The starting design is a 119-residue nanobody (VHH) that sits against a helix and the neighboring loops and strand of its target, a TlpA family protein disulfide reductase from Ilumatobacter sp. All structures and binding effects described here are computed predictions, not measurements.

Target sequence: MAGNALTIDAAAQGPTMVVFLAHSCPHCNAEIPVLIDWMASGGLPEGLQIMGVPTAVSRNAVNYPPDEWLAGRGWPWPVLVDESSGDGGAGTAAEAFGATAWPYLVIIGADGLVKVRATGEQTIDELTQLVSAALGT

Starting nanobody: QVQLVESGGGLVQAGGSLRLSCAASGYIFSIVVMGWYRQAPGKERELVAGILLSTGKLYYADSVKGRFTISRDNAKNTVYLQMNSLKPEDTAVYYCAARLPRAPNEKYWGQGTQVTVSS

This is the structural model for those sequences.
């Protein structure tokens, strides 16, 4: 996936949580272990895809580059590249989903429609509640 | 692709102990989490214990903390559940599970092993 429009085909892939993450953002650094704990503690439902999208990429900021940052943090999910992330700006997909701060998550239902948007750090309980609201469980 | 084989279940009196084993085989290098789940009659399947394979971090349900211990033997690709101080409410089918986040709709499950705790 690349280009000016980020398209997630939830009808072909199933429901998807897209997580926009900035390598220099302390809240993003705090949220990654929470997401991993959520998965490992049994909170992540079967069938929900997770994808990470680096954003606000800046070569002069801490934890650059984002691929090495995510690998070093133990991020286990696929990573998608958003266009125009250089110089610290938000990428095209982040802007299209309305992100104004990080971390930012979006849950897209199997029907391809955005069900949930959330900004900032989420606890395990909040992640579970967001998924329940998005997927009707 | 990944096969999980549980063993060690059985009938035990309350206060007793059992040790469950789960051997993983097949395409095992991509497993991220292994763990134990249980399902009692009429209840949902619930996590009992888990281990994050990259770090060794352990996870337990509140109902089993202090009584159950998950461990692994990297040389044998085997995960164990030591169950002590067993109670009748621990009676369930226990399932080994493996999580592969790149297999997006799947948690791989073993066949399950029955644990019955008599009062």
């Amino acid at each position: 996936m690349a280009g000016n429009a980020l398209t997630i085909d939830a009808a072909a892939q199933g429901p998807t949580m897209v997580v926009f993450l900035a390598h220099s953002c302390p809240h993003c650094n705090a949220e990654i272990p929470v997401l991993i704990d959520w998965m490992a503690s049994g909170g992540l439902p079967e069938g929900l895809q997770i994808m990470g999208v680096p954003t606000a990429v800046s070569r002069n900021a801490v934890n650059y580059p984002p691929d090495e940052w995510l690998a070093g943090r133990g991020w286990p999910w696929p990573v998608l590249v958003d266009e125009s992330s250089g110089d610290g700006g938000a990428g095209t997909a982040a802007e299209a989903f309305g992100a104004t701060a990080w971390p930012y998550l979006v849950i897209i239902g199997a029907d391809g429609l955005v069900k949930v948007r959330a900004t900032g750090e989420q606890t395990i309980d909040e992640l579970t509640q967001l998924v329940s609201a998005a997927l009707g469980t | 692709q990944v096969q999980l084989v549980e063993s060690g279940g059985g009938l035990v009196q309350a206060g007793g102990s059992l040790r469950l084993s789960c051997a993983a085989s097949g395409y095992i290098f991509s497993i991220v989490v292994m763990g134990w789940y249980r399902q009692a009659p009429g209840k949902e399947r619930e996590l009992v214990a888990g281990i994050l394979l990259s770090t060794g971090k352990l996870y337990y349900a509140d109902s089993v903390k202090g009584r159950f211990t998950i461990s692994r033997d990297n040389a044998k690709n085997t995960v164990y559940l030591q169950m002590n101080s067993l109670k009748p409410e621990d009676t369930a089918v226990y399932y080994c599970a493996a999580r592969l986040p790149r297999a997006p709709n799947e948690k791989y499950w073993g066949q399950g092993t029955q644990v019955t705790v008599s009062s």

Numbering runs sequentially along each chain rather than following an antibody scheme. CDR2 meets the target helix: binder Leu52 rests on Ile36, Lys57 forms a salt bridge with Asp37, and Tyr59 hydrogen-bonds to Asp37 while lying across Asp37, Ala40 and Ser41. The binder's framework Leu47 also touches Ser41, and Val32 and Val33 of CDR1 touch target Pro76 and Ala40, respectively.

In CDR3, Arg99 lies against target Met39 and Leu44, Pro101 against Pro76 and Trp77, Pro104 against Gln49, and Lys107 against Glu46. Framework Trp109 hydrogen-bonds to that same glutamate. This nanobody is the first working design, the reference on which a step is built and judged.

Following the first step, N105S in CDR3, predicted affinity for the target is maintained. Binder Asn105 only grazes target Glu46 and Gln49, whereas Ser105 forms a backbone-to-backbone hydrogen bond with Gly47. The new bond brings no evident benefit, and the working design keeps asparagine.

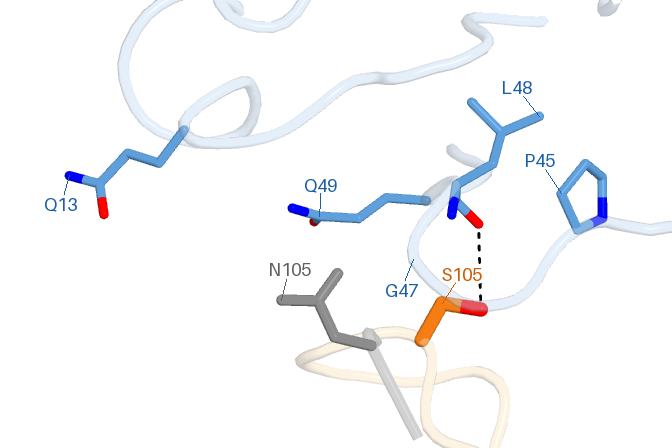
N105S, with the old side chain in gray, the new one in orange, and target residues including Gly47, Leu48 and Gln49 in blue. The close-ups each come from a single predicted structure, whose polar contacts are dashed; the text goes by what most predictions agree on, which may be fewer bonds.

R99L in CDR3 is expected to raise affinity for the target. Binder Arg99 touches target Met39 and Leu44 and hydrogen-bonds to the Leu44 backbone; leucine retains only the Met39 contact. A compact nonpolar side chain may suit the methionine better than a long, charged one that is costly to shield from water. R99L enters the working design.

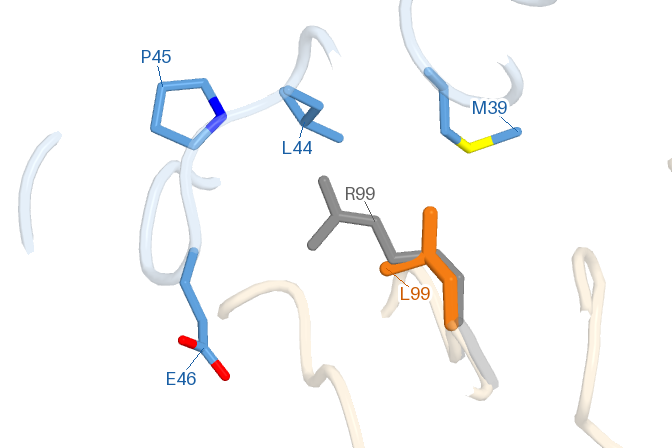
R99L beside target Met39, Leu44, Pro45 and Glu46.

For the binder carrying E106K/K107R in CDR3, modelled association is favored over the working design. Glu106 has no lasting target contact, and Lys106 just brushes target Glu46. Position 107 trades contact with Glu46 for a hydrogen bond to the target's Leu44 backbone, while binder Arg102 gains one to the Trp77 backbone. The new bonds or the more positive charge near Glu46 could help, but neither substitution can be credited alone. Both are carried forward.

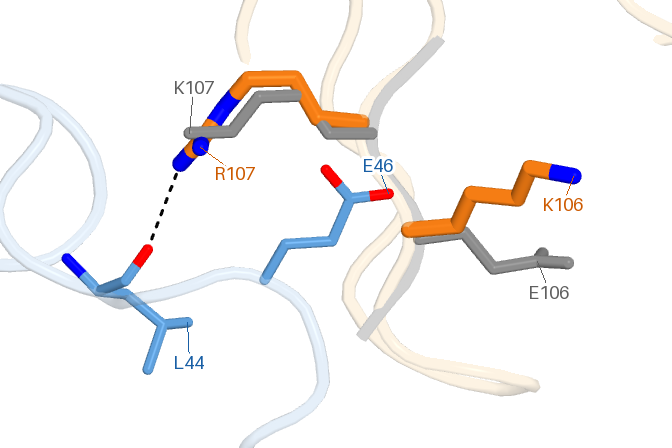
E106K/K107R with target Leu44 and Glu46.

After V33W/N105Q, in CDR1 and CDR3, predicted affinity falls far below that of the working design. Binder Trp33 reaches target Met39 as well as Ala40, which valine already touches. Binder Asn105, by now resting on target Leu48 and bonded to its backbone, gives way to a glutamine that hydrogen-bonds with Gln49 and Trp77. Meanwhile, binder Leu47 and Tyr59 lose target Ser41, and Pro101 loses Met39. The added bulk may displace the surrounding interface, and the pair is dropped.

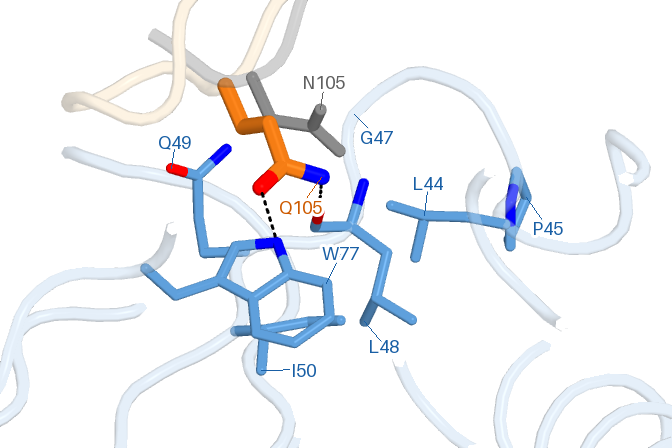
N105Q among target residues including Leu48, Gln49 and Trp77.

R107W in CDR3 is expected to lower affinity. Tryptophan leans on target Glu46 but lacks the arginine's hydrogen bond to the Leu44 backbone, and binder Arg102 loses its bond to Trp77. Binder Ala103 and Asn105 pick up contacts with target Gln49 and Leu44, respectively, which apparently do not compensate. Arg107 stays.

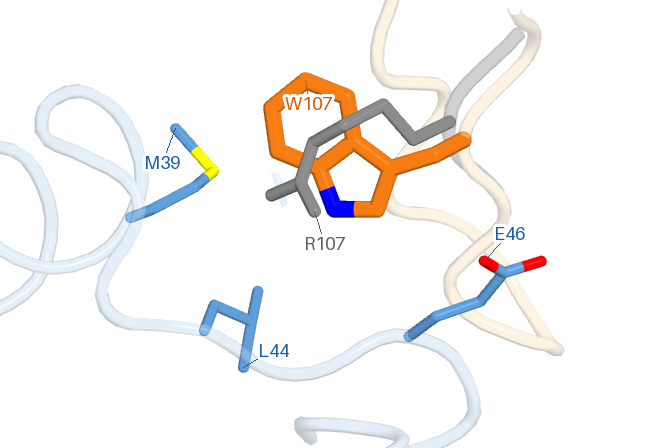
R107W near target Met39, Leu44 and Glu46.

With K57F in CDR2, computed association is strongly disfavored relative to the working design. Binder Lys57 pairs with the negative charge of target Asp37, which phenylalanine cannot do. The variant cannot be placed reliably on the target, so the lost salt bridge is an inferred cause. Lysine is retained.

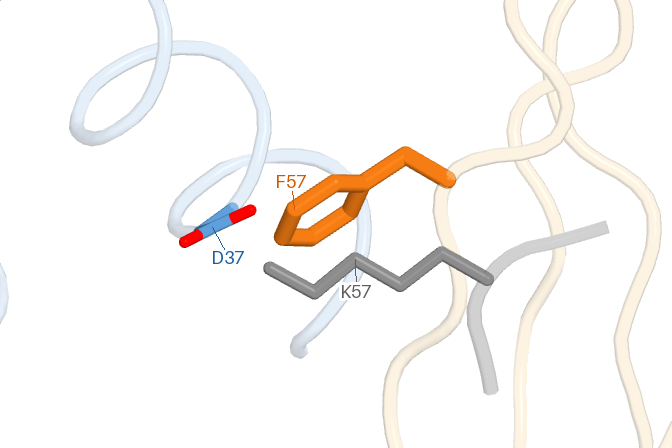
K57F next to target Asp37.

Predicted affinity following Y59E, also in CDR2, decreases sharply. Binder Tyr59 donates a hydrogen bond to target Asp37 and covers the helix at Ala40 and Ser41. No dependable binding arrangement emerges for the variant, but glutamate removes the ring and would plausibly repel Asp37. The working design is unchanged.

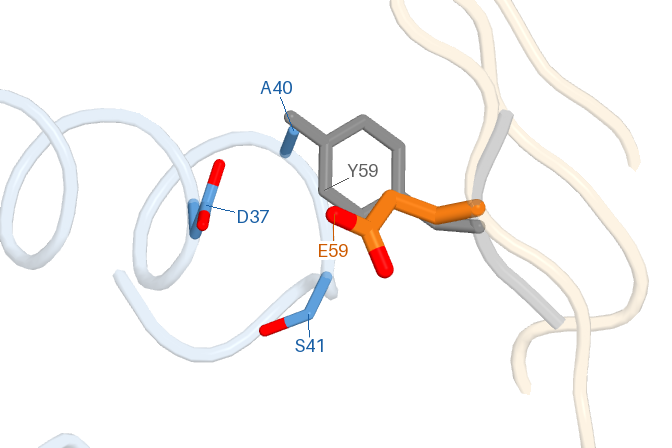
Y59E with target Asp37, Ala40 and Ser41.

L52F/N105L, spanning CDR2 and CDR3, is expected to lower affinity greatly. Phenylalanine enlarges the binder residue resting on target Ile36, and leucine removes the polar amide beside target Leu48. The resulting complex is too uncertain to show which change does the harm, and neither is kept.

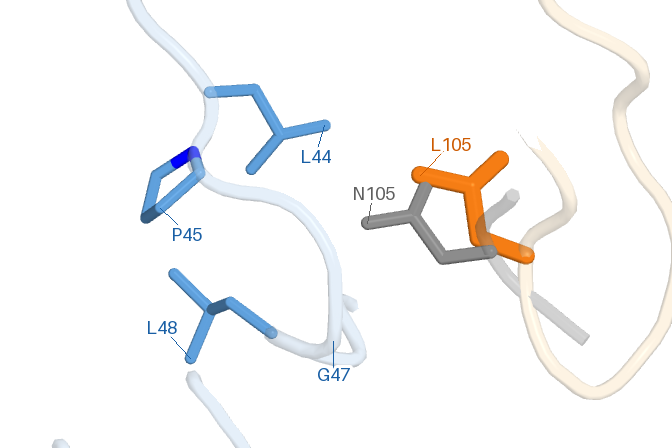
N105L, with the variant laid onto the earlier design's pose, near target Leu44, Pro45, Gly47 and Leu48.

For the binder carrying Y59L, predicted association is far less favorable than for the working design. Leucine is hydrophobic but cannot hydrogen-bond to target Asp37, and the variant finds no well-defined position. Since leucine is uncharged, repulsion cannot be the whole explanation for this site's sensitivity. Tyr59 remains.

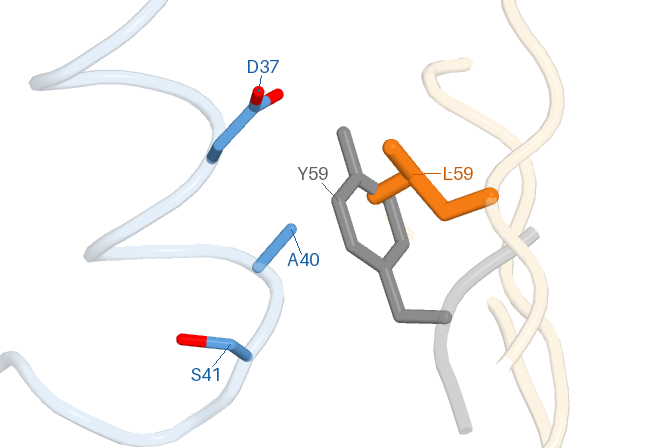
Y59L alongside target Asp37, Ala40 and Ser41.

Following Y59P/R102I, computed affinity drops steeply. Proline removes the tyrosine's ring and hydroxyl and constrains the CDR2 backbone. In CDR3, isoleucine replaces an arginine that touches target Pro76 and Pro78 and bonds to the backbone of Pro76 and Trp77. With no trustworthy structure, the effects cannot be separated, and both substitutions are discarded.

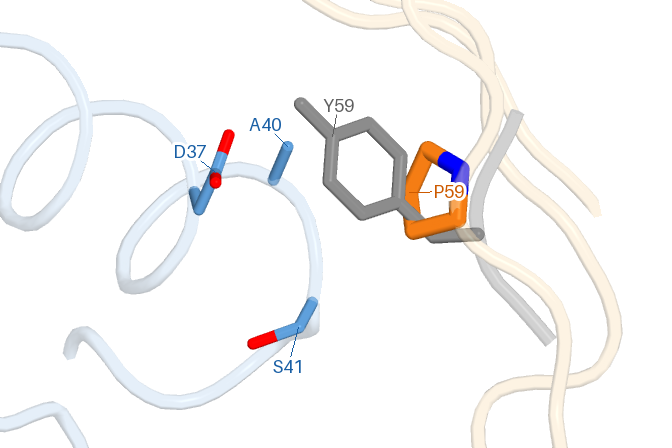
Y59P near target Asp37, Ala40 and Ser41.

Y59V is expected to weaken binding greatly. Valine still touches target Ala40 and Ser41, but both the contact and the hydrogen bond with Asp37 disappear, as does binder Arg102's bond to Trp77. This suggests that covering only part of the tyrosine's footprint is insufficient. The working design stands.

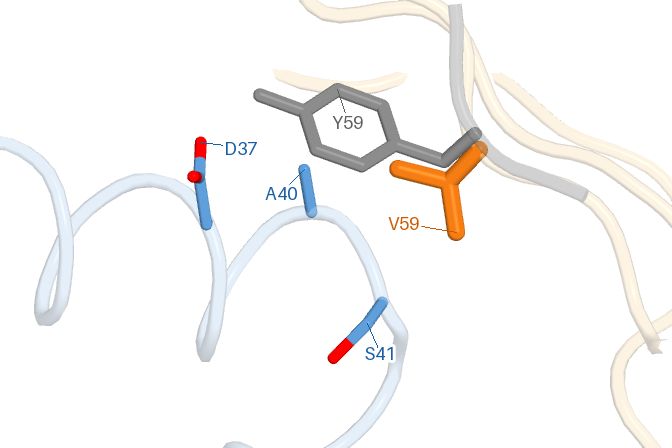
Y59V beside target Asp37, Ala40 and Ser41.

With N105Q alone, modelled association is on par with the working design. Glutamine preserves the hydrogen bond to the target's Leu48 backbone, touches Leu44 and bonds through its own backbone to Gln49, while binder Arg102 loses its bond to Trp77. The substitution is not adopted, but its neutrality points to V33W, alone or in combination, as the source of the earlier V33W/N105Q loss.

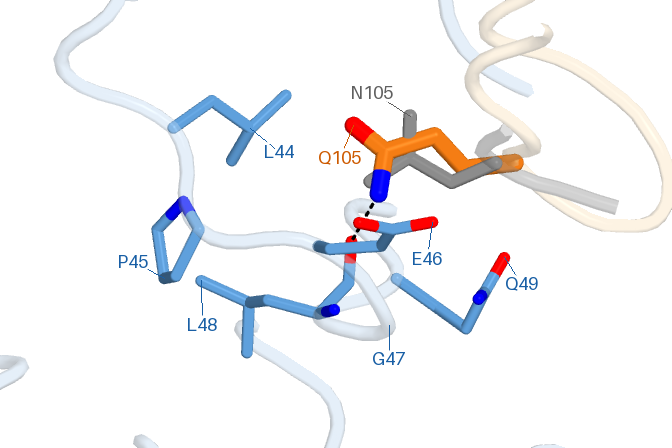
N105Q along the target segment from Leu44 to Gln49.

Predicted affinity following N105A increases relative to the working design. In place of asparagine's contacts with target Leu48, alanine nestles against Leu44 and makes backbone-to-backbone hydrogen bonds with Gly47 and Leu48. Binder Pro104 gains contact with target Gly47 and Gln49, and the Pro101 backbone bonds to Trp77, although Arg102 loses its bond there. A small nonpolar side chain may let CDR3 settle more closely along the target strand. N105A joins the working design.

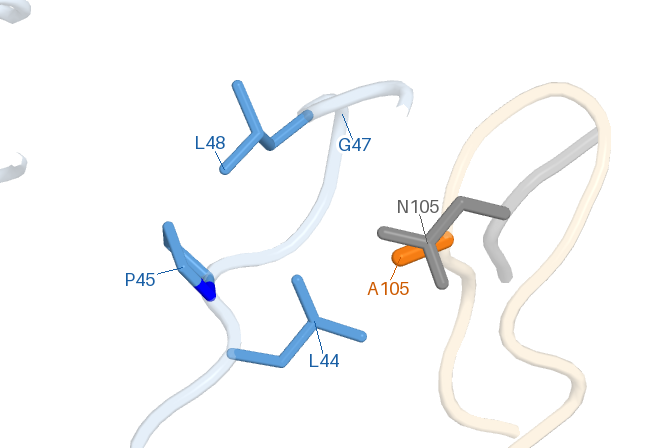
N105A with target Leu44, Pro45, Gly47 and Leu48.

K106P in CDR3 is expected to reduce affinity severely. Binder Lys106 merely skims target Glu46, so its contacts do not explain the loss, and the variant has no reliable placement. Proline restricts backbone shape and lacks an amide hydrogen, which could disturb the bonds made by neighboring Ala105 and Arg107. Lys106 is kept.

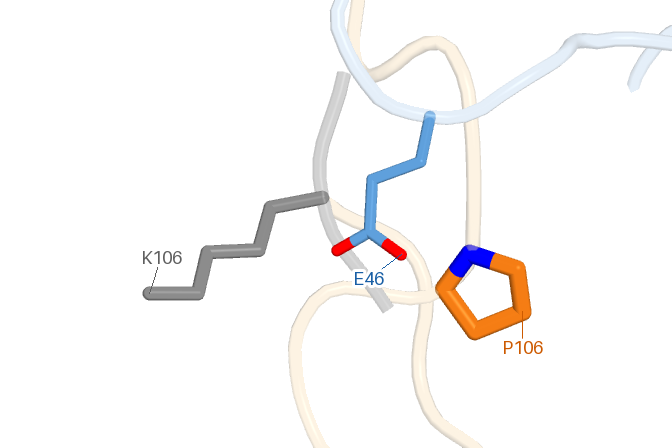
K106P, with the variant laid onto the earlier design's pose, beside target Glu46.

For the binder carrying P101A/R107A in CDR3, computed association is heavily disfavored. Binder Pro101 touches target Met39 and bonds through its backbone to Trp77, whereas Ala101 touches Pro76 instead. Ala107 keeps a backbone bond to target Glu46 but lacks the arginine's bond to Leu44. Binder Arg102 also loses its contacts with Pro76, Trp77 and Pro78, suggesting a wider shift of the loop that cannot be assigned to either substitution. Both are set aside.

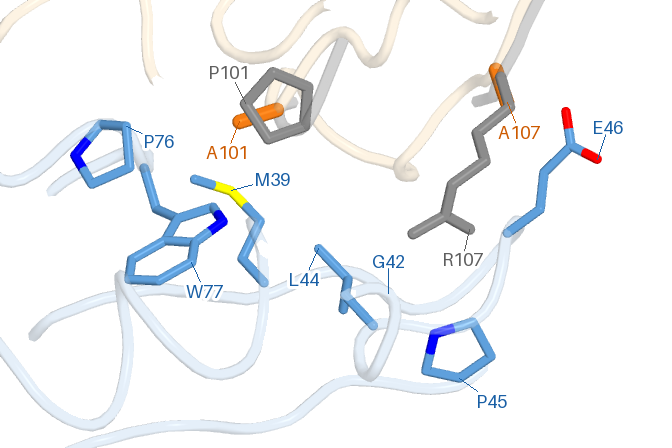
P101A/R107A among target residues including Met39, Leu44, Glu46, Pro76 and Trp77.

After R102P/A105S in CDR3, predicted affinity decreases. Where binder Arg102 lies across target Pro76, Trp77 and Pro78, proline scarcely reaches Pro78. Ser105 has only faint contacts in place of alanine's packing and backbone bonds, and binder Pro101 loses its bond to Trp77. A new salt bridge from binder Arg107 to target Glu46 seems too little to offset this loosening, and the pair is not retained.

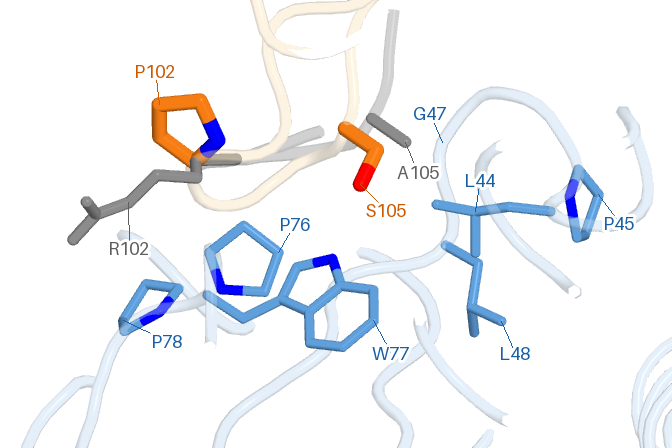
R102P/A105S with target residues including Leu44, Gly47, Leu48, Trp77 and Pro78.

Y59N in CDR2 is expected to lower affinity by a large margin. Asparagine touches only target Ser41, giving up the tyrosine's hold on Asp37 and Ala40, although binder Lys57 gains packing against Asp37. The amide can form hydrogen bonds, but it is probably too short to span this stretch of helix. Tyrosine stays.

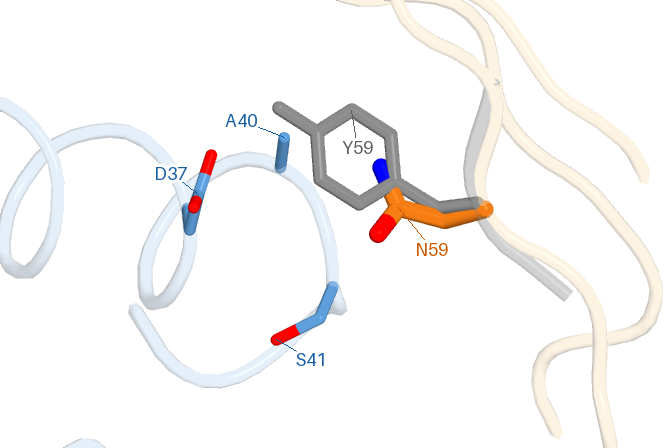
Y59N next to target Asp37, Ala40 and Ser41.

With Y59I/A105S, modelled association is strongly disfavored relative to the working design, and no credible complex emerges. Isoleucine cannot reproduce the tyrosine's bond to target Asp37, while serine adds a hydroxyl where alanine meets Leu44. The other substitutions at binder position 59 make Y59I a likely contributor, though this step does not isolate it. Neither is adopted.

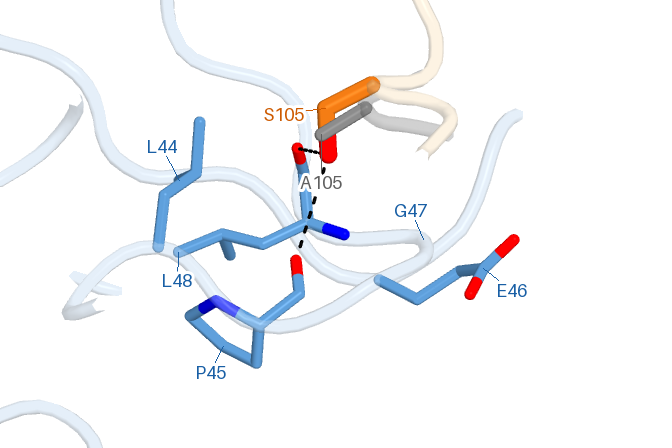
A105S along the target segment from Leu44 to Leu48.

The best design overall carries R99L/N105A/E106K/K107R. It is predicted to bind far better than the starting nanobody, and its interface is modelled with confidence.

Final nanobody: QVQLVESGGGLVQAGGSLRLSCAASGYIFSIVVMGWYRQAPGKERELVAGILLSTGKLYYADSVKGRFTISRDNAKNTVYLQMNSLKPEDTAVYYCAALLPRAPAKRYWGQGTQVTVSS

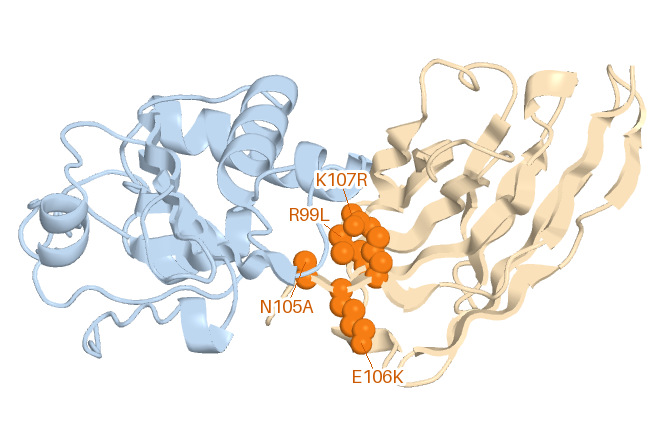
The whole final complex, with the target in pale blue, the binder in pale orange, and side chains that differ from the start as orange spheres.

On the target helix, the predictions favor a positive side chain at binder position 57 to pair with Asp37, and tyrosine at 59 to bond to Asp37 while covering Ala40 and Ser41. Acidic, aliphatic and shorter polar replacements for that tyrosine all fare far worse. Modest hydrophobic side chains complete this patch: binder Val33 on Ala40, Leu47 on Ser41, Leu52 on Ile36, and Val32, Leu99 and Pro101 around Met39, with leucine preferred over arginine at 99.

From target Leu44 to Gln49, the predictions favor a CDR3 that engages the backbone, with a small alanine at binder position 105 and an arginine at 107 bonding to Leu44, accompanied by Lys106. Binder Pro104 covers Gly47 and Gln49, while Pro101 and Arg102 hold the target loop around Trp77. The changes to avoid are removing the binder's partners for Asp37, placing proline at 106 or tryptophan at 107, and probably placing tryptophan at 33. Changes at 52, 101 and 102 also warrant caution, though the evidence there comes only from paired substitutions.